Student: The target is a TOBE domain-containing protein from Paenibacillaceae: MGSYNVLSRMDALKLFGKVDGAAQSFAIRPESVVLLKESAESLGTDRRIAAGMIRSVSILGNVIRYGVEAAGVRLTIDALNDGRTLPLAERSLVLLALDESQLLQLEKEGA

The starting binder is a nanobody, numbered sequentially: QVQLQESGGGLVQPGGSLRLSCAASGTNFEKYPSGWYRQAPGKERELVASINSDDDKEYAESVEGRFTISRDNVKNTLYLQMNSLKPEDTAMYYCRDVRDFSWGQGTQVTVSS

Backbone model:
């Protein structure tokens, strides 16, 4: 669980608009957040699209790791490095697709 | 099918202003996140401003404080007010919602000293 983004309930609400259940902490894997490409139109949704700013870029072989700030929340996002597209530049404005079903509720008082 | 028509571009001196418009059919800017992109010659398209259904607005750092995105829900029209224009703002400008499968023709903005 600690390998990835750990979010307070407030940060999860800032990002997703709403969250189910009573959990006060959540986790989301870096690969579960999708950076929308120019031509990737399949992910249009109401409140699950957020704007973010690329703050860091690391090339980790077949993975590009981005640090992204969205809604005041810092996220790590991992994308496939297939060698066919250039990594997004630092300070780029990007759109993220966020799916509440990808949030993992972390156990607290009885999960 | 979504159809978007950009307008309002032109030639302007540095420091000038332009207001871009994007009329839409087949989508609802009130309901779906949307934004303005630009593409300068020899560069990739970049997102410069976005607005979501809650009226939250975000801007690229290069345009923050100078550009303002807005929408008119009655006319189903997206706007980009561009102030204090610089030569590096020269580009073809496009509007888009997140569900759009294609780019329109865009509207050219040229800032020339």
């Amino acid at each position: 669980m600690g390998s990835y983004n750990v979010l307070s309930r407030m940060d999860a609400l800032k990002l997703f608009g709403k969250v189910d259940g009573a959990a006060q902490s959540f986790a989301i894997r870096p690969e579960s957040v999708v950076l929308l490409k120019e031509s990737a139109e399949s992910l249009g949704t109401d409140r699950r699209i957020a704007a973010g700013m690329i703050r860091s870029v690391s090339i980790l072989g077949n993975v590009i790791r981005y640090g992204v700030e969205a809604a005041g929340v810092r996220l790590t996002i991992d994308a496939l490095n297939d060698g066919r597209t250039l990594p997004l530049a630092e300070r780029s404005l990007v759109l993220l697709a966020l799916d509440e079903s990808q949030l993992l509720q972390l156990e607290k008082e009885g999960a | 099918q979504v159809q978007l028509q950009e307008s309002g571009g032109g030639l302007v001196q540095p420091g000038g202003s332009l207001r871009l418009s994007c009329a839409a059919s087949g989508t609802n800017f009130e309901k779906y996140p949307s934004g303005w992109y630009r593409q300068a010659p020899g560069k990739e398209r970049e997102l410069v401003a976005s607005i979501n259904s809650d009226d939250d607005k975000e801007y690229a750092e290069s345009v923050e404080g100078r550009f303002t995105i807005s929408r008119d829900n009655v006319k189903n029209t997206l706007y980009l007010q561009m102030n204090s224009l610089k030569p590096e703002d020269t580009a073809m400008y496009y509007c888009r919602d997140v569900r759009d499968f294609s780019w329109g023709q865009g509207t050219q903005v040229t800032v020339s000293s």

How does it sit?

Tutor: Its Pro33 and Val98 rest on target Ile49, its Glu58 on Ala51, and its Leu47 on the strand from Leu93 to Leu95. Binder Glu61 forms salt bridges with target Arg55 and Arg91. The nanobody's Arg45, Arg96 and Trp103 surround target Glu38, while its Phe101 lies against Glu41. All structures and binding effects here are computed and would need experiments to confirm them.

Student: Taking this as the template, our best design so far, does D100E/F101L give better affinity?

Tutor: No, predicted affinity is about equal. In CDR3, Asp100 has no steady contact and Glu100 only grazes target Ala40. Leu101 gives up the ring's packing on target Glu41 and brushes Ser39, while binder Glu58 gains target Leu93, perhaps compensating.

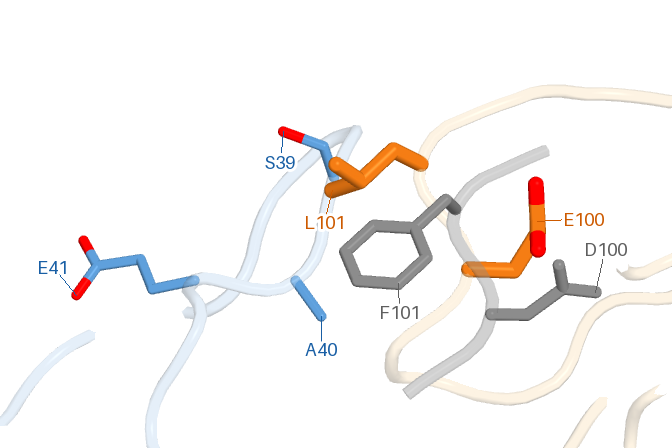
D100E/F101L near target Ser39, Ala40 and Glu41, with old side chains gray, new ones orange and target residues blue. Throughout, dashed lines are the polar contacts of just the one model drawn; a bond that most other predictions lack is treated as absent in the text.

Student: True or false: Y59F/V98E changes binding very little.

Tutor: True, as modelled. Either ring at CDR2 position 59 just skims target Met53 and Leu93. Position 98 trades target Ile49 for Leu95, and binder Phe101 gains target Leu36, so packing is mostly redistributed.

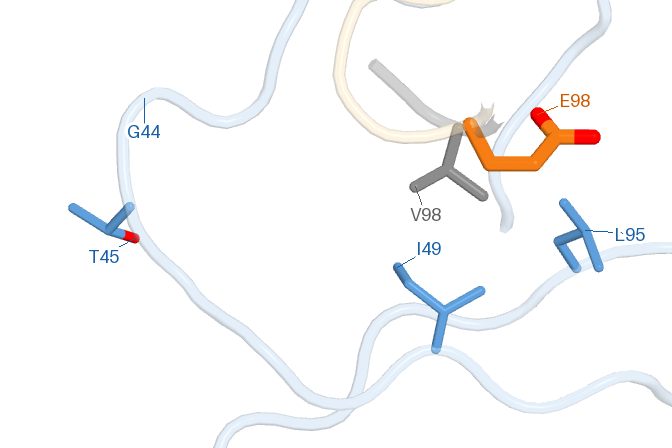
V98E with target Gly44, Thr45, Ile49 and Leu95.

Student: Does Y32F/S50G make the binder less effective?

Tutor: Yes, it is predicted to be. In the template, CDR1's Tyr32 grazes target Asp46, and CDR2's Ser50 grazes Ala51 and Leu95. Both mutations remove a hydroxyl, but the mutant has no reliable placement to show which matters.

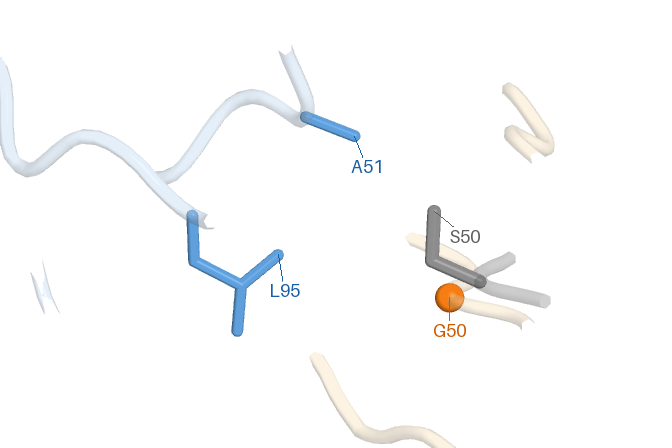
S50G with target Ala51 and Leu95.

Student: Does P33M/Y59H improve affinity?

Tutor: Yes, computed affinity is better, and this becomes the template. Met33 keeps proline's contact with target Ile49 and adds Ala50; a longer, flexible nonpolar chain plausibly suits that strand. His59 skims target Met53 and Leu93 as tyrosine does. The contacts point to methionine, though neither mutation is tested alone.

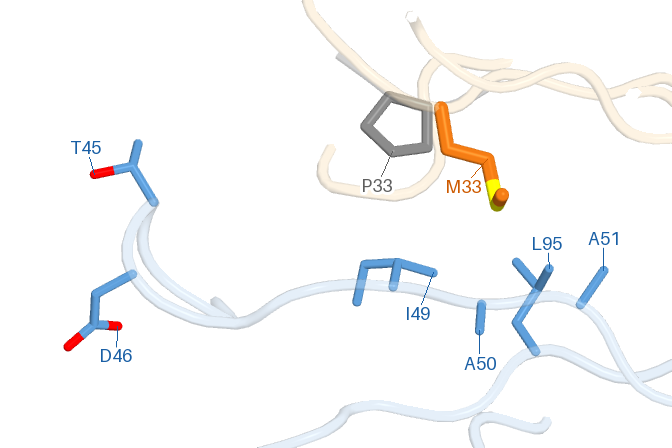
P33M with target Thr45, Asp46, Ile49, Ala50, Ala51 and Leu95.

Student: Is it true that S50R/R96G makes little difference?

Tutor: No, predicted binding deteriorates sharply, with no trustworthy pose. Ser50 sits close to target Ala51, Leu93 and Leu95, an awkward place for a large charged group. Glycine also removes the CDR3 side chain beside target Glu38 and Ser39. Either could be responsible.

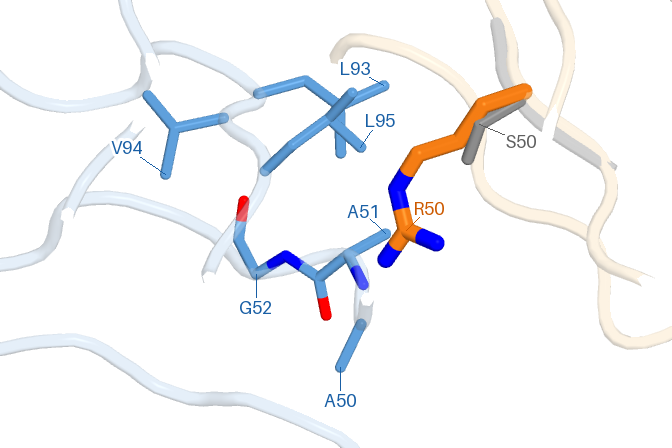
S50R laid onto the template's pose, with target Ala50 to Gly52 and Leu93 to Leu95.

Student: Does E58A weaken the binder?

Tutor: No, it is modelled as equally effective. Glu58 in CDR2 lies against target Ala51 and Leu93, which alanine hardly reaches, so that packing seems dispensable. The template stays.

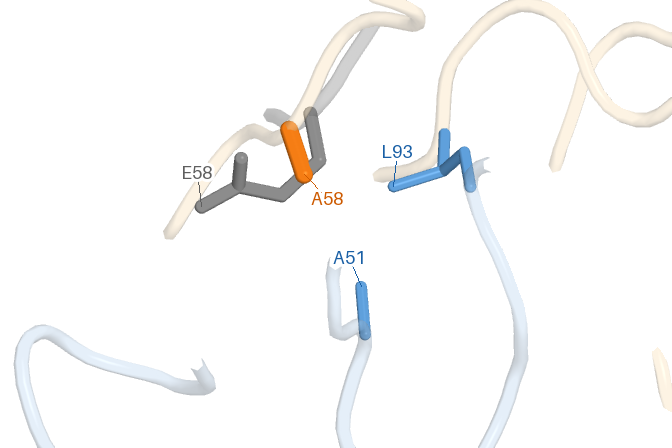
E58A with target Ala51 and Leu93.

Student: Does D54E bring better affinity?

Tutor: No, about the same in the prediction. Asp54 in CDR2 has no steady contact here, whereas the longer glutamate forms a salt bridge with target Arg48. Binder Arg99 also hydrogen-bonds to the backbone of target Arg47. Such polar pairs may barely repay the cost of shedding water, and we keep aspartate.

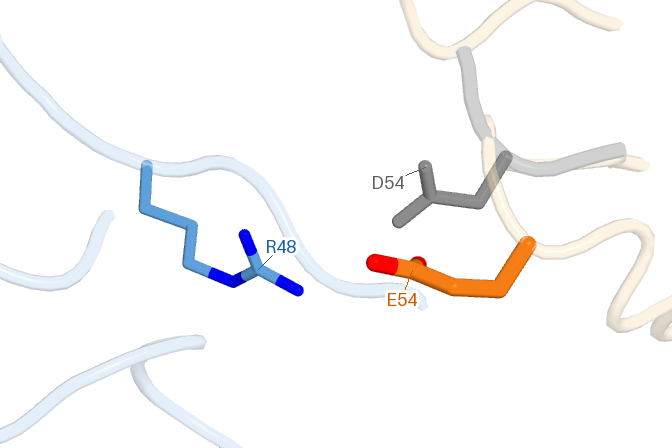
D54E with target Arg48.

Student: True or false: R96K leaves binding much as it is.

Tutor: False; predicted binding improves, and we carry it forward. Both side chains only brush target Glu38 and Ser39. But framework Tyr37 now packs against target Glu38 and hydrogen-bonds to its backbone, although binder Leu47 loses target Val94. Perhaps the slimmer lysine lets the tyrosine settle while preserving the positive charge.

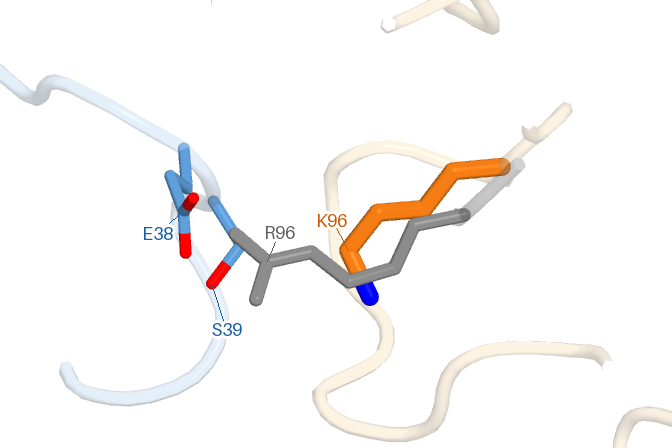
R96K with target Glu38 and Ser39.

Student: Does N52W make it less effective?

Tutor: Yes, far less by prediction. Asn52 in CDR2 only grazes target Arg48, yet tryptophan leaves no dependable pose. A light contact evidently need not mean room for a bulky ring.

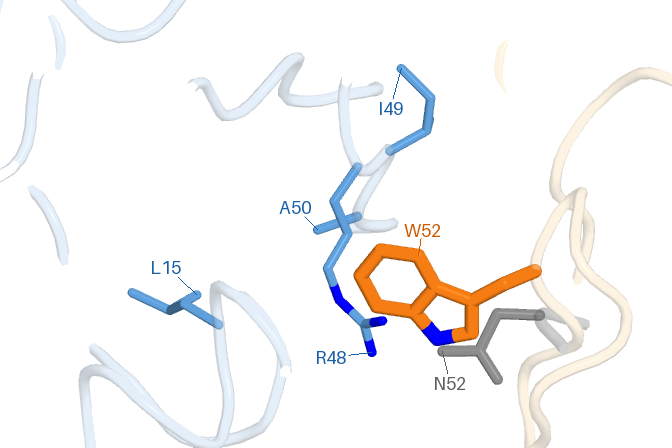
N52W with target Leu15, Arg48, Ile49 and Ala50.

Student: Does S50G/V98L raise affinity?

Tutor: No, computed affinity is much poorer. Gly50 loses serine's light touch on target Ala51, and binder Glu58 leaves target Leu93. Leu98 retains valine's backbone hydrogen bond with target Ala40 and its packing on Leu95. These small changes don't explain so large a drop.

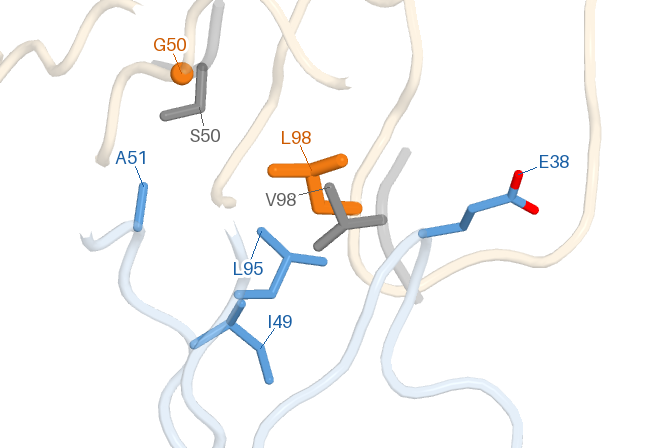
S50G/V98L with target Glu38, Ile49, Ala51 and Leu95.

Student: True or false: N52F/H59D has little effect.

Tutor: False; modelled binding deteriorates greatly, and the pose becomes uncertain. A ring again replaces Asn52 beside target Arg48, echoing the tryptophan mutant. However, aspartate also puts a charge where His59 skims nonpolar target Met53 and Leu93, so both are suspect.

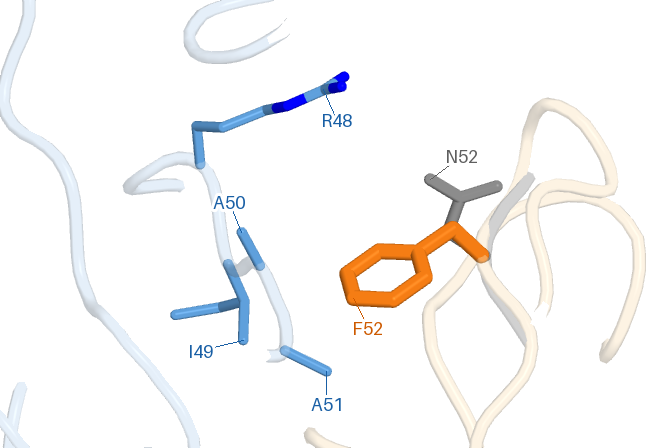
N52F laid onto the template's pose, with target Arg48, Ile49, Ala50 and Ala51.

Student: Is the binder less effective with K96I/R99N?

Tutor: Yes, much less in the model. Lys96 brushes target Glu38 and Ser39, and Arg99 brushes Ala40, Glu41 and Asp46; neither replacement holds a contact. The binder shifts, its Tyr37 leaves target Glu38, and its Glu44 loses a salt bridge with target Lys37. Removing two positive charges beside this acidic stretch is a likely cause.

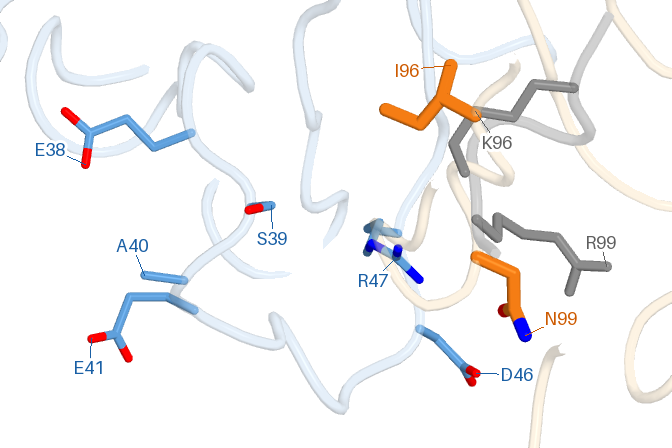
K96I/R99N with target Glu38 to Glu41, Asp46 and Arg47.

Student: Does D100W/F101R give better affinity?

Tutor: Yes, predicted affinity is better, making this the template. Asp100 only grazes target Ser39 and Glu41, whereas Trp100 packs against Glu41. Arg101 keeps phenylalanine's packing there and adds a hydrogen bond from its own backbone. Binder Tyr37 gains a bond to the backbone of target Lys37, though binder Arg45 loses its bridge to Glu38 and binder Glu61 its packing on Arg91. A more positive CDR3 probably suits these target glutamates, but the two mutations share the credit.

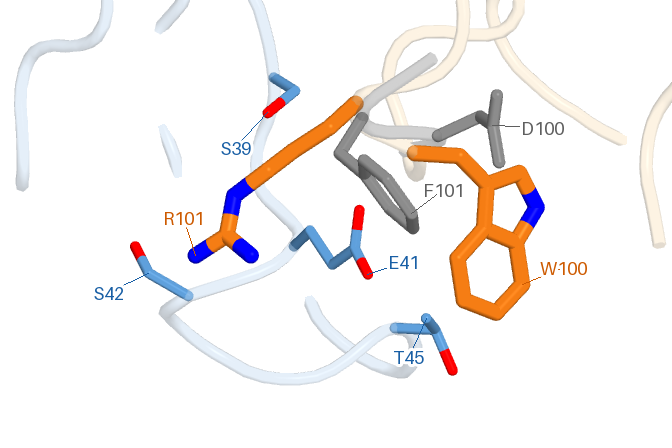
D100W/F101R with target Ser39, Glu41, Ser42 and Thr45.

Student: True or false: W100T/R101N hardly alters binding.

Tutor: False; computed binding deteriorates severely. Both smaller residues let go of target Glu41: Thr100 skims Ser42 and Asn101 bonds to Ala40's backbone. Binder Arg45 gains packing on target Glu38, but binder Tyr37 and Glu44 lose their bonds to target Lys37, and Val98 its bond to Ala40. The large side chains may brace this whole edge.

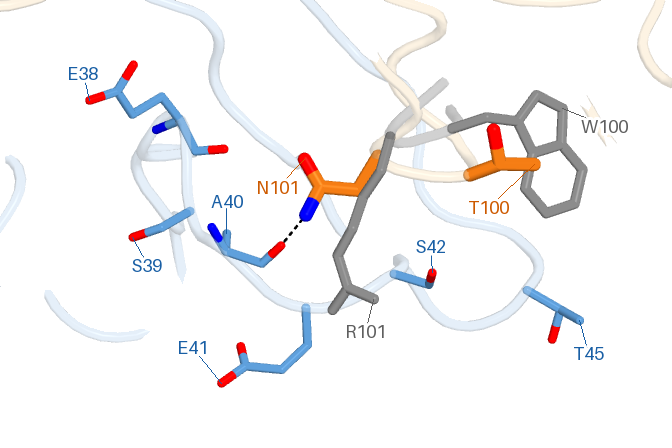
W100T/R101N with target Glu38 to Ser42 and Thr45.

Student: Does M33F/N52G reduce effectiveness?

Tutor: Yes, the mutant is predicted to bind less well. Phe33 keeps target Ile49 and Ala50 but swaps Ala51 for Leu95, and Gly52 no longer touches target Arg48. Binder Tyr37 and Glu44 also lose their hold on the target's Lys37–Glu38 loop. A rigid ring or a loosened CDR2 could be unsettling the fit.

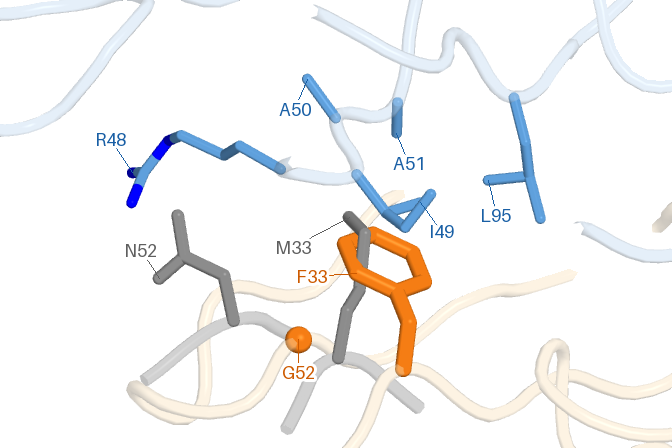
M33F/N52G with target Arg48 to Ala51 and Leu95.

Student: Is affinity better with H59K/R99G?

Tutor: No, it is expected to be far poorer. Lys59 grazes target Met53 and Leu93 just as histidine does. Gly99 loses arginine's backbone hydrogen bond with target Glu41, binder Trp100 comes off that glutamate, and binder Tyr37 loses its bond to target Lys37. Glycine may make CDR3 too flexible, although lysine could contribute.

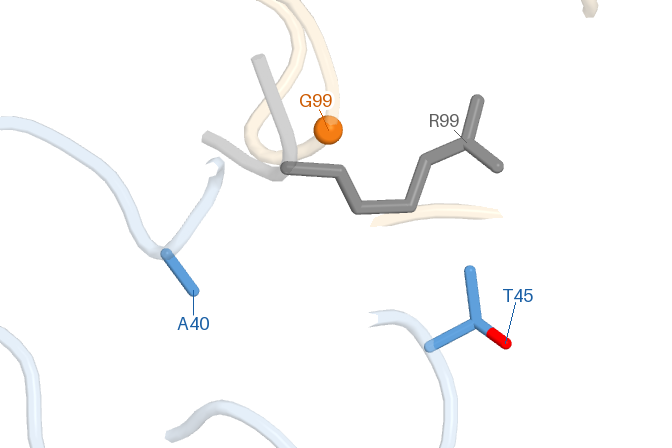
R99G with target Ala40 and Thr45.

Student: True or false: V98S/R99K changes binding very little.

Tutor: False; predicted binding falls steeply. Ser98 keeps target Ile49 but loses Leu95 and the backbone bond with Ala40. Lys99 rests on target Thr45 instead of bonding to Glu41. Binder Glu61 regains packing on target Arg91, but the bonds to target Lys37 go, as does the bridge this template makes from Asp54 to target Arg48. Preserving the charge is not enough in this pair.

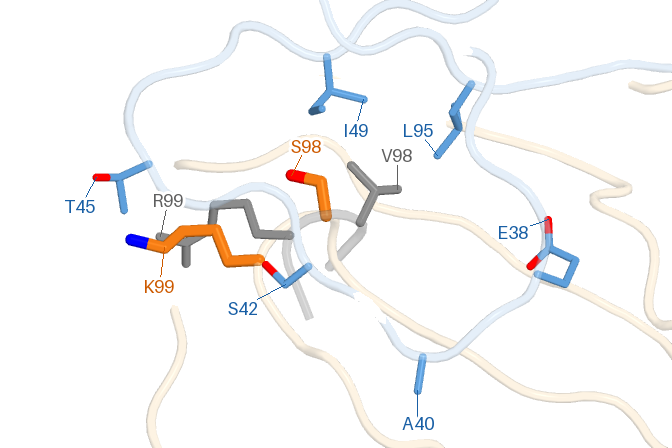
V98S/R99K with target Glu38, Ala40, Ser42, Thr45, Ile49 and Leu95.

Student: Which design is best overall?

Tutor: The one carrying P33M/Y59H/R96K/D100W/F101R, with a confidently modelled interface and far better predicted binding than the start: QVQLQESGGGLVQPGGSLRLSCAASGTNFEKYMSGWYRQAPGKERELVASINSDDDKEHAESVEGRFTISRDNVKNTLYLQMNSLKPEDTAMYYCKDVRWRSWGQGTQVTVSS

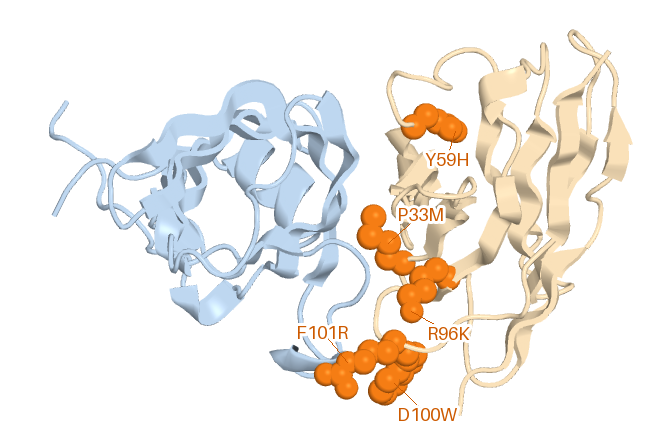
The final complex, with the target pale blue, the binder pale orange and side chains that differ from the start as orange spheres.

Student: So what does this target want from a binder?

Tutor: The predictions favor nonpolar cover for its strands, with binder Met33, Leu47 and Val98 over target Ile49 to Ala51, Leu93 and Leu95. Along target Lys37 to Glu41, they favor Tyr37 supported by Lys96, backbone hydrogen bonds from Val98 and Arg99, and large side chains, Trp100 and Arg101, against Glu41. Binder Glu44, Asp54 and Glu61 supply acidic partners for target Lys37, Arg48, Arg55 and Arg91, while position 58 tolerates alanine.

They argue against bulk at binder position 52 and against shrinking 100 and 101 together. Replacing Ser50 or Arg99, or stripping CDR3 of positive charge, also looks best avoided, though that evidence comes only from paired mutations.